Our target is a bacterial NAD(P)H-hydrate dehydratase.

Target sequence: MGPGLGLHRYELVKTCLQSKWPLVLDADALTLLAEHSAECESLLKARESTPTVLTPHPKEAARLLGTSVEEVESDRFAAVQKLSERFHCYLVLKGKGTCIRGPKGPTFVISQGDSGLAKGGSGDLLSGILGAILLQGMTAQQAILLSVYLHGRASELLTQRTGTARSSLPSEIACELSTALKELEP

Starting binder sequence: MSRRERYVVRILKRLLSELFPTVEDLEFLSRYGHFDTWSFRSNDEDYKVTVNVKRGRIIIIKQLN

Backbone model:
Amino acid sequence: MGPGLGLHRYELVKTCLQSKWPLVLDADALTLLAEHSAECESLLKARESTPTVLTPHPKEAARLLGTSVEEVESDRFAAVQKLSERFHCYLVLKGKGTCIRGPKGPTFVISQGDSGLAKGGSGDLLSGILGAILLQGMTAQQAILLSVYLHGRASELLTQRTGTARSSLPSEIACELSTALKELEP
Amino acid sequence: MSRRERYVVRILKRLLSELFPTVEDLEFLSRYGHFDTWSFRSNDEDYKVTVNVKRGRIIIIKQLN
């Protein structure tokens, strides 16, 4: 079960990196990126204007940086700057006060979210929201900021309705996205 | 200082202290509907924050340098 399985999945990631499509890389894709970082840096640089978004949580970010989770958490602004510049991409460093930075900055913080986002499948929901909004007629920065806000706020709205974040499911969080969007109207 | 400004200052000091080691020089910049934009400093870095005053929640924080 060694490198052969990882190599097959890495070839799929590499094929995606060579495409013309906007990409969202999460979970196992981030692990493969860390294992093949020199080649992936070159491939990401070649994508130039095509948006690539990495959505690590702190442990994944630490793996990408070759450092500890503690060091990432001690200066999350430095972590997103290093990653976005090294990989020529948009970074979403998940956590309390999610940090978002493109290849040239600036850095943004979105504070929406609660422990309901810690459930399995929450990252898949965020990736789906990102994919949908990145295909619309706004800048990549705007799309990413909106996606992260809506995801976190939808979880808060569900918690407010149910009285607890403990039972939140990604499908229930998704049902709150339209309400979260409506709250942004003046 | 108006009632809205006192309310927003209290909210921002509480919420921003959860995210930043220090919060200094909090200053009102602009208003659009129920959204305020304020500036502040933390550890020699400058930031803008947009807050939904109606709901008492931070929308977005931008590092300025």
């Amino acid at each position: 079960m060694g490198p052969g399985l990882g190599l097959h999945r890495y070839e799929l990631v590499k094929t995606c990196l060579q495409s013309k499509w906007p990409l969202v890389l999460d979970a196992d894709a981030l692990t493969l990126l860390a294992e093949h970082s020199a080649e992936c840096e070159s491939l990401l640089k070649a994508r130039e204007s095509t948006p690539t978004v990495l959505t690590p949580h702190p442990k994944e970010a630490a793996r990408l940086l070759g450092t500890s989770v503690e060091e990432v958490e001690s200066d999350r602004f430095a972590a997103v700057q290093k990653l976005s510049e090294r990989f020529h991409c948009y970074l979403v460093l998940k956590g309390k006060g999610t940090c978002i930075r493109g290849p040239k900055g600036p850095t943004f913080v979105i504070s929406q979210g609660d422990s309901g986002l810690a459930k399995g499948g929450s990252g898949d929901l965020l990736s789906g929201i990102l994919g949908a909004i990145l295909l619309q007629g706004m800048t990549a920065q705007q799309a990413i900021l909106l996606s992260v806000y809506l995801h976190g706020r939808a979880s808060e709205l569900l918690t407010q309705r149910t009285g607890t974040a403990r039972s939140s499911l990604p499908s229930e969080i998704a049902c709150e996205l339209s309400t979260a969007l409506k709250e942004l109207e003046p | 200082m108006s009632r809205r400004e006192r309310y927003v200052v209290r909210i921002l000091k509480r919420l921003l202290s959860e995210l930043f080691p220090t919060v200094e020089d909090l200053e009102f910049l602009s208003r659009y509907g129920h959204f305020d934009t304020w500036s502040f400093r933390s550890n020699d870095e400058d930031y803008k924050v947009t807050v939904n005053v109606k709901r008492g929640r931070i929308i977005i924080i931008k590092q300025l340098n």

Every structure and every effect on binding we discuss comes from computer prediction, not from measurement at the bench.

## Step 1: I61F

We begin with I61F, and the predicted verdict is that it greatly destabilizes binding. I61 sits in the binder's fourth strand, where its backbone hydrogen bonds to that of the target's V109 and its side chain rests against the same residue. With phenylalanine, the binder has no reliable placement on the target. A plausible reading is that the ring is too bulky where these strands meet. The starting sequence remains our working design.

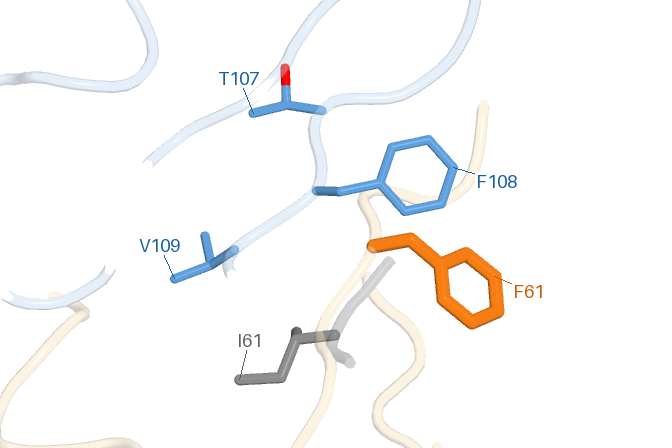
Here is I61F beside target residues T107, F108 and V109, with the old side chain gray, the new one orange and the target's residues blue. These views use one predicted model apiece and draw its polar contacts as dashes; the discussion ignores those that don't recur across predictions.

## Step 2: Y47N

Between the working design and the Y47N variant, the better predicted binder is the working design, by a wide margin. Y47, in the binder's third strand, leans against F77 on a target helix. Asparagine is short and polar, and the variant finds no dependable binding arrangement. We can infer that F77 needs a broad, largely nonpolar partner here, so we keep the tyrosine.

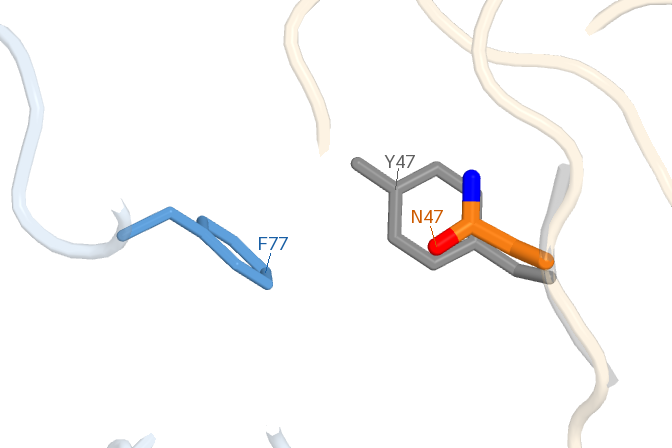
Y47N appears near the target's F77, with the variant overlaid on the earlier design's pose.

## Step 3: E18M

Following E18M, the binder is predicted to bind far more weakly. E18, on the binder's helix, only grazes the target's K96, yet with methionine the whole placement becomes uncertain. Perhaps a negative charge near that lysine helps, but so light a contact hardly explains so large a loss. E18 stays.

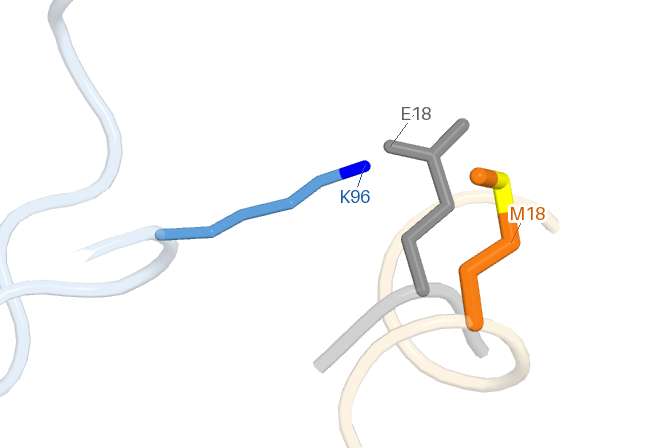
E18M appears near the target's K96, again overlaid on the earlier pose.

## Step 4: L19E+R55E+R57Q+K62M

In the prediction, L19E+R55E+R57Q+K62M renders the binder much less potent at binding. On the binder's helix, L19 lies against the target's K96, while E19 makes no lasting contact. The binder's R55, in a loop, and R57, in the fourth strand, form salt bridges with the target's E183 and E156, respectively. Both bridges vanish, and the replacements merely brush the surface. M62 keeps the lysine's contacts with target residues P106 and F108.

Nearby, the binder's I59 gains a backbone hydrogen bond to the target's S111 but lets go of L184. The lost bridges and packing may outweigh any relief from moving positive charge away from the target's R153, though we cannot blame one substitution. None is kept.

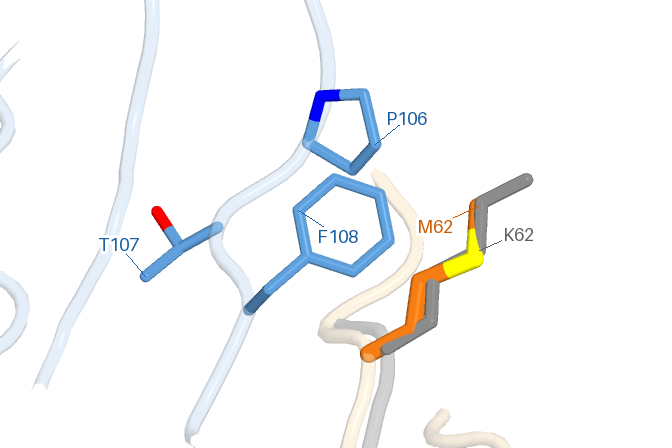
This view shows K62M with target residues P106, T107 and F108.

## Step 5: I59Y

For I59Y, the computed verdict is strongly destabilizing for binding. I59, in the binder's fourth strand, nestles against the target's Y149 and L184, and tyrosine still reaches both. Its neighbors shift, however: the binder's F35, R55 and R57 lose their packing against L184, E183 and R153, respectively. New hydrogen bonds from the binder's I58 and Q63 to the target's S111 and T107 do not compensate. The larger ring probably disturbs the surrounding fit, and we retain isoleucine.

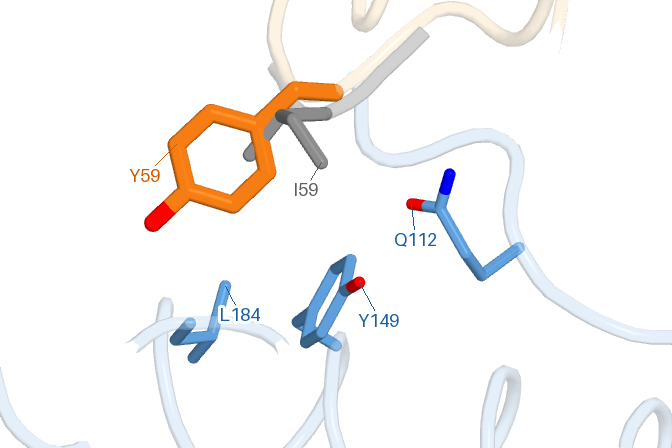
I59Y is drawn with target residues Q112, Y149 and L184.

## Step 6: I59G

Set I59G against the working design, and the working design is the better predicted binder. Glycine has no side chain to offer Y149 or L184 and only skims the target's V109. The binder's F35 and R55 again lose packing, and R57 loses its bridge to E156, although Q63 gains a hydrogen bond to T107. Together with tyrosine, this suggests that position 59 needs a medium-sized hydrophobic side chain. I59 stays.

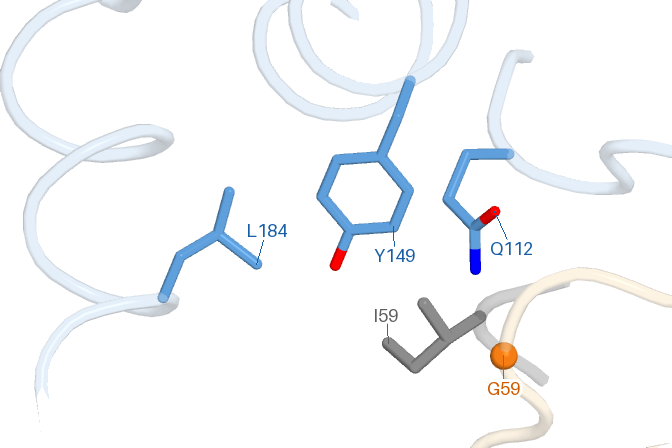
I59G is drawn with target residues Q112, Y149 and L184.

## Step 7: R55Y

With R55Y, the binder is expected to bind more strongly. The arginine in this binder loop has a mixed environment: it forms a salt bridge with the target's E183 but sits close to the positive R153. Tyrosine gives up the bridge, avoids the like charge and still lies against E183. The binder's N52 also gains a hydrogen bond to the E183 backbone.

The benefit probably comes from easing repulsion while preserving contact, which glutamate does not preserve in step 4. R55Y enters the working design.

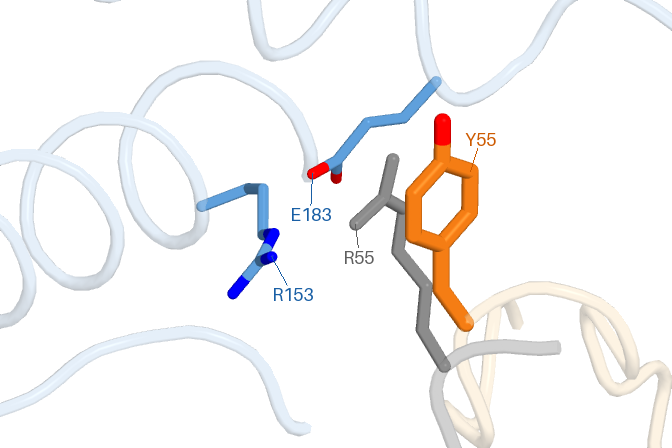
R55Y is shown with the target's R153 and E183.

## Step 8: I61L

I61L is predicted to leave the binder far less potent than our updated working design. Leucine keeps both the backbone hydrogen bond and the side-chain contact with the target's V109, so the contacts do not explain the drop. Isoleucine branches at its beta carbon, which favors a strand, whereas leucine and phenylalanine branch farther out. That difference could account for both results at this position. We keep I61.

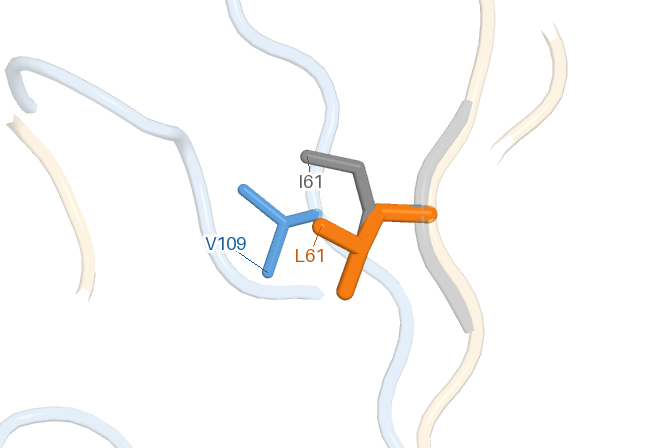
I61L is shown beside the target's V109.

## Step 9: H34F+F35L+I58Y+Q63H

The modelled verdict on H34F+F35L+I58Y+Q63H is a large destabilization of binding. Beforehand, the binder's loop residue H34 just reaches the target's P186, and F35, in the second strand, covers L184 and E185. In the fourth strand, I58 makes a backbone hydrogen bond to the target's Q112, while Q63 pairs with T107 and touches F77.

Afterward, no trustworthy complex emerges. These substitutions alter both the cover over the target's C-terminus and the two ends of the pairing strand, so the cause could lie in several places. We discard the set.

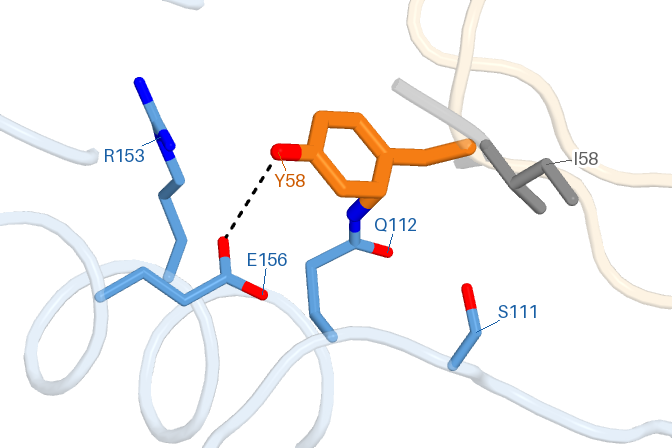
I58Y appears with target residues S111, Q112, R153 and E156.

## Step 10: I60L

Between I60L and the working design, neither is clearly the better predicted binder. The binder's I60 fits against F108 and I110 on the target's strand and L145 on a helix. Leucine reaches the same residues, although the binder's R57 loses its bridge to E156. This hydrophobic patch seems more forgiving of shape than the site at position 61. With nothing gained, we keep I60.

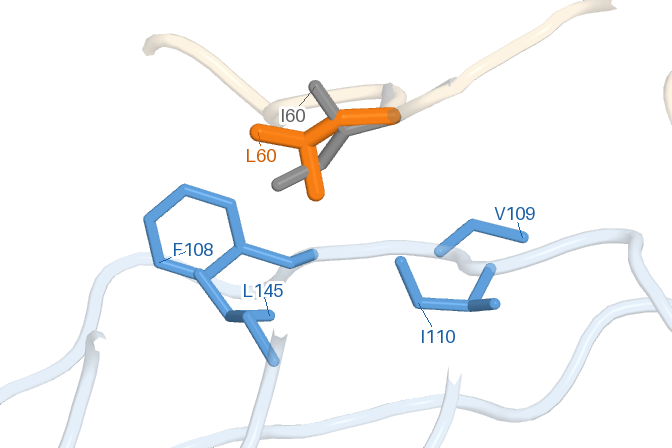
I60L appears with target residues F108, V109, I110 and L145.

## Step 11: R57K+I58L+I59V+K62P

After R57K+I58L+I59V+K62P, predicted binding is much weaker. All of these lie in the binder's fourth strand, where R57 bridges to the target's E156, I58 bonds to Q112, I59 meets Y149 and L184, and K62 lies over P106 and F108. The variant cannot be placed with confidence. Proline is a natural suspect because it lacks a backbone NH and distorts strands, but it is never tested alone. The working design is unchanged.

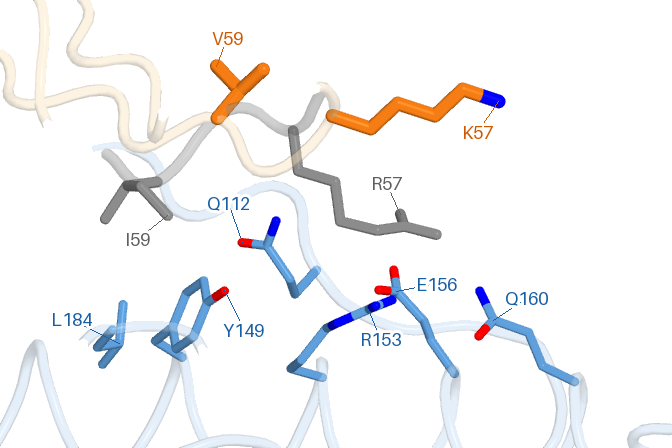
R57K and I59V are overlaid on the earlier pose, near target residues Q112, Y149, R153, E156 and L184.

## Step 12: Q63V

Q63V is predicted to leave the binder about as potent as before. At the end of the binder's fourth strand, valine preserves glutamine's backbone hydrogen bond with the target's T107 and its contacts with T107 and F77. The binder's F20 slips off F77, with little apparent cost. The backbone may matter more here than the side-chain amide. We stay with Q63.

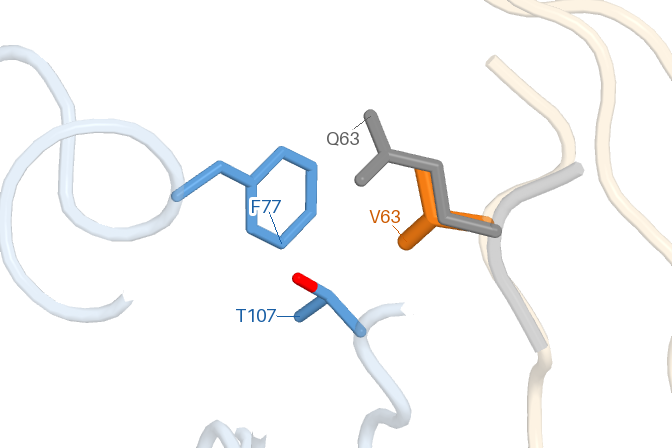
Q63V is shown with the target's F77 and T107.

## Step 13: F20W+Y32L+R57E+K62M

For F20W+Y32L+R57E+K62M, the predicted verdict is severely destabilizing for binding. In the working design, loop residue F20 touches the target's F77, and Y32, in the first strand, rests on P186. R57 bridges to E156, and K62 contacts P106 and F108.

The variant has no convincing position on the target. A glutamate at 57 could repel E156, and resizing the aromatic residues could spoil their fit, but we cannot separate these effects. Nothing carries forward.

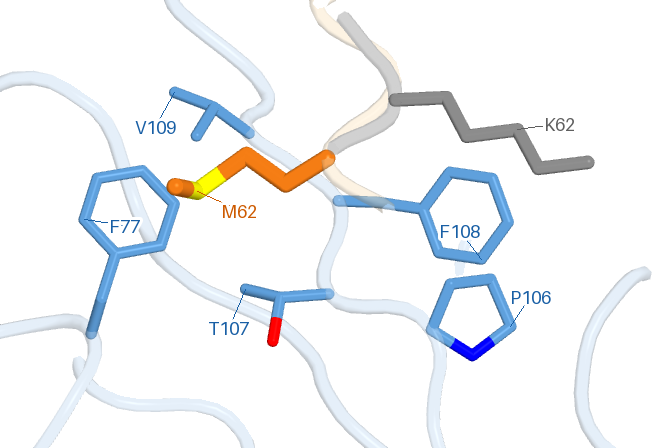
K62M is overlaid on the earlier pose, with target residues F77, P106, T107, F108 and V109.

## Step 14: L15E

Of the working design and the L15E variant, the better predicted binder is the variant. L15, on the binder's helix, has no consistent contact with the target. Glutamate comes just within reach of the target's S111, while the binder's R57 stops resting against R153. A polar side chain may suit the neighborhood of that serine, although these small shifts do not fully explain the gain. We adopt L15E alongside R55Y.

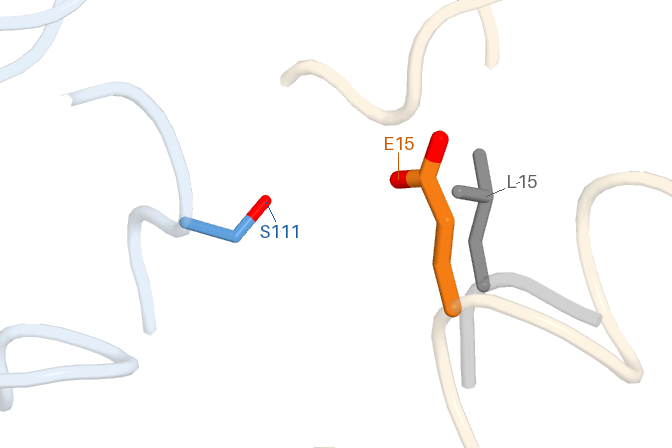
L15E is shown near the target's S111.

## Step 15: Q63L

Following Q63L, the binder is expected to bind about as strongly as before. Leucine keeps the backbone hydrogen bond and side-chain contact with the target's T107, but no longer touches F77. As with valine, the result suggests that this position tolerates different side chains while the strand pairing holds. Q63 remains.

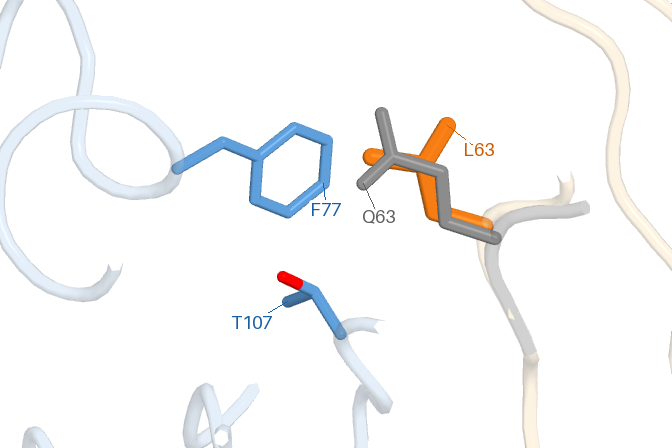
Q63L is shown with the target's F77 and T107.

## Step 16: Y7N+S39L+I60V+I61V

Y7N+S39L+I60V+I61V renders the binder more potent at binding, according to the prediction. Binder positions 7, in the helix, and 39, in the second strand, make no sustained target contact before or after. V60 still meets the target's F108 and I110 but falls short of L145. V61 keeps the backbone bond to V109 while giving up the side-chain contact.

The binder's helix also changes partners. E15 now hydrogen bonds to the target's S111, and L16 settles against V109 and S111, while E18 loses a salt bridge to K96 and L19 leaves that lysine. Smaller, beta-branched valines may preserve the strand while making room for the helix, but no substitution can take the credit alone. We keep the whole set.

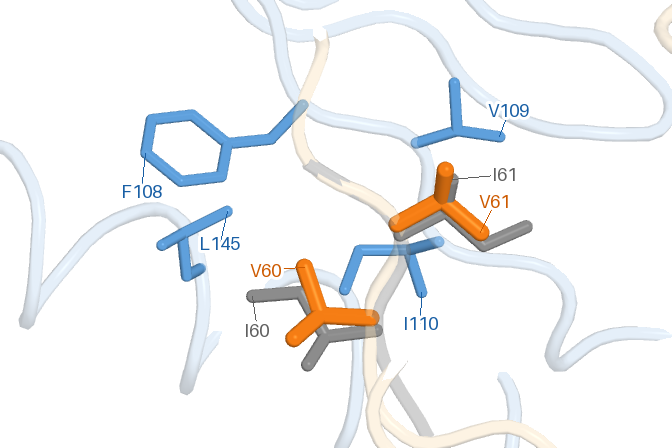
I60V and I61V appear with target residues F108, V109, I110 and L145.

## What the predictions favor

Our best design carries Y7N+L15E+S39L+R55Y+I60V+I61V. It is predicted to bind far better than the starting design, with a confidently modelled interface.

Final binder sequence: MSRRERNVVRILKRELSELFPTVEDLEFLSRYGHFDTWLFRSNDEDYKVTVNVKYGRIIVVKQLN

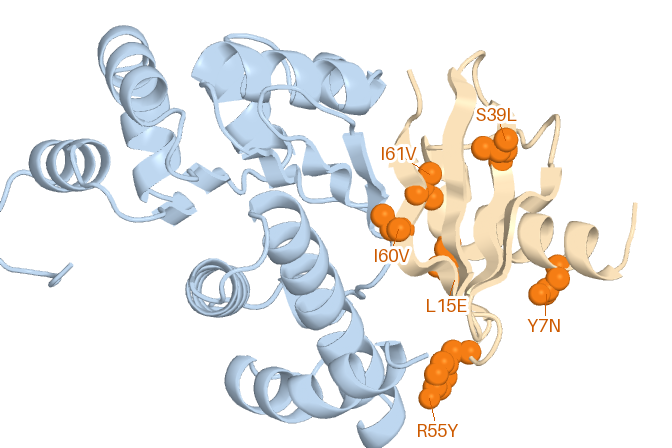
The whole final complex shows the target in pale blue, the binder in pale orange and the side chains that differ from the start as orange spheres.

The predictions favor a binder that pairs a strand with the target's own, through backbone bonds from binder positions 58, 61 and 63 to Q112, V109 and T107. Along that strand, they favor a medium-sized hydrophobic residue at 59 against Y149, an aliphatic residue at 60 against F108 and I110, and a beta-branched residue at 61. Position 63 accepts glutamine, valine or leucine.

Around this core, the best design holds the target's F77 with F20 and Y47, and covers its C-terminus with Y32 and F35. Its helix offers E15 to S111, and L16 and L19 to the surface around V109. Tyrosine is preferred to arginine at 55, near the target's R153 and E183, while R57 remains opposite E156.

The predictions argue against phenylalanine or leucine at 61, tyrosine or glycine at 59, asparagine at 47 and methionine at 18. Proline within the pairing strand and a negative charge facing E156 also look risky, though both appear only in combination with other substitutions.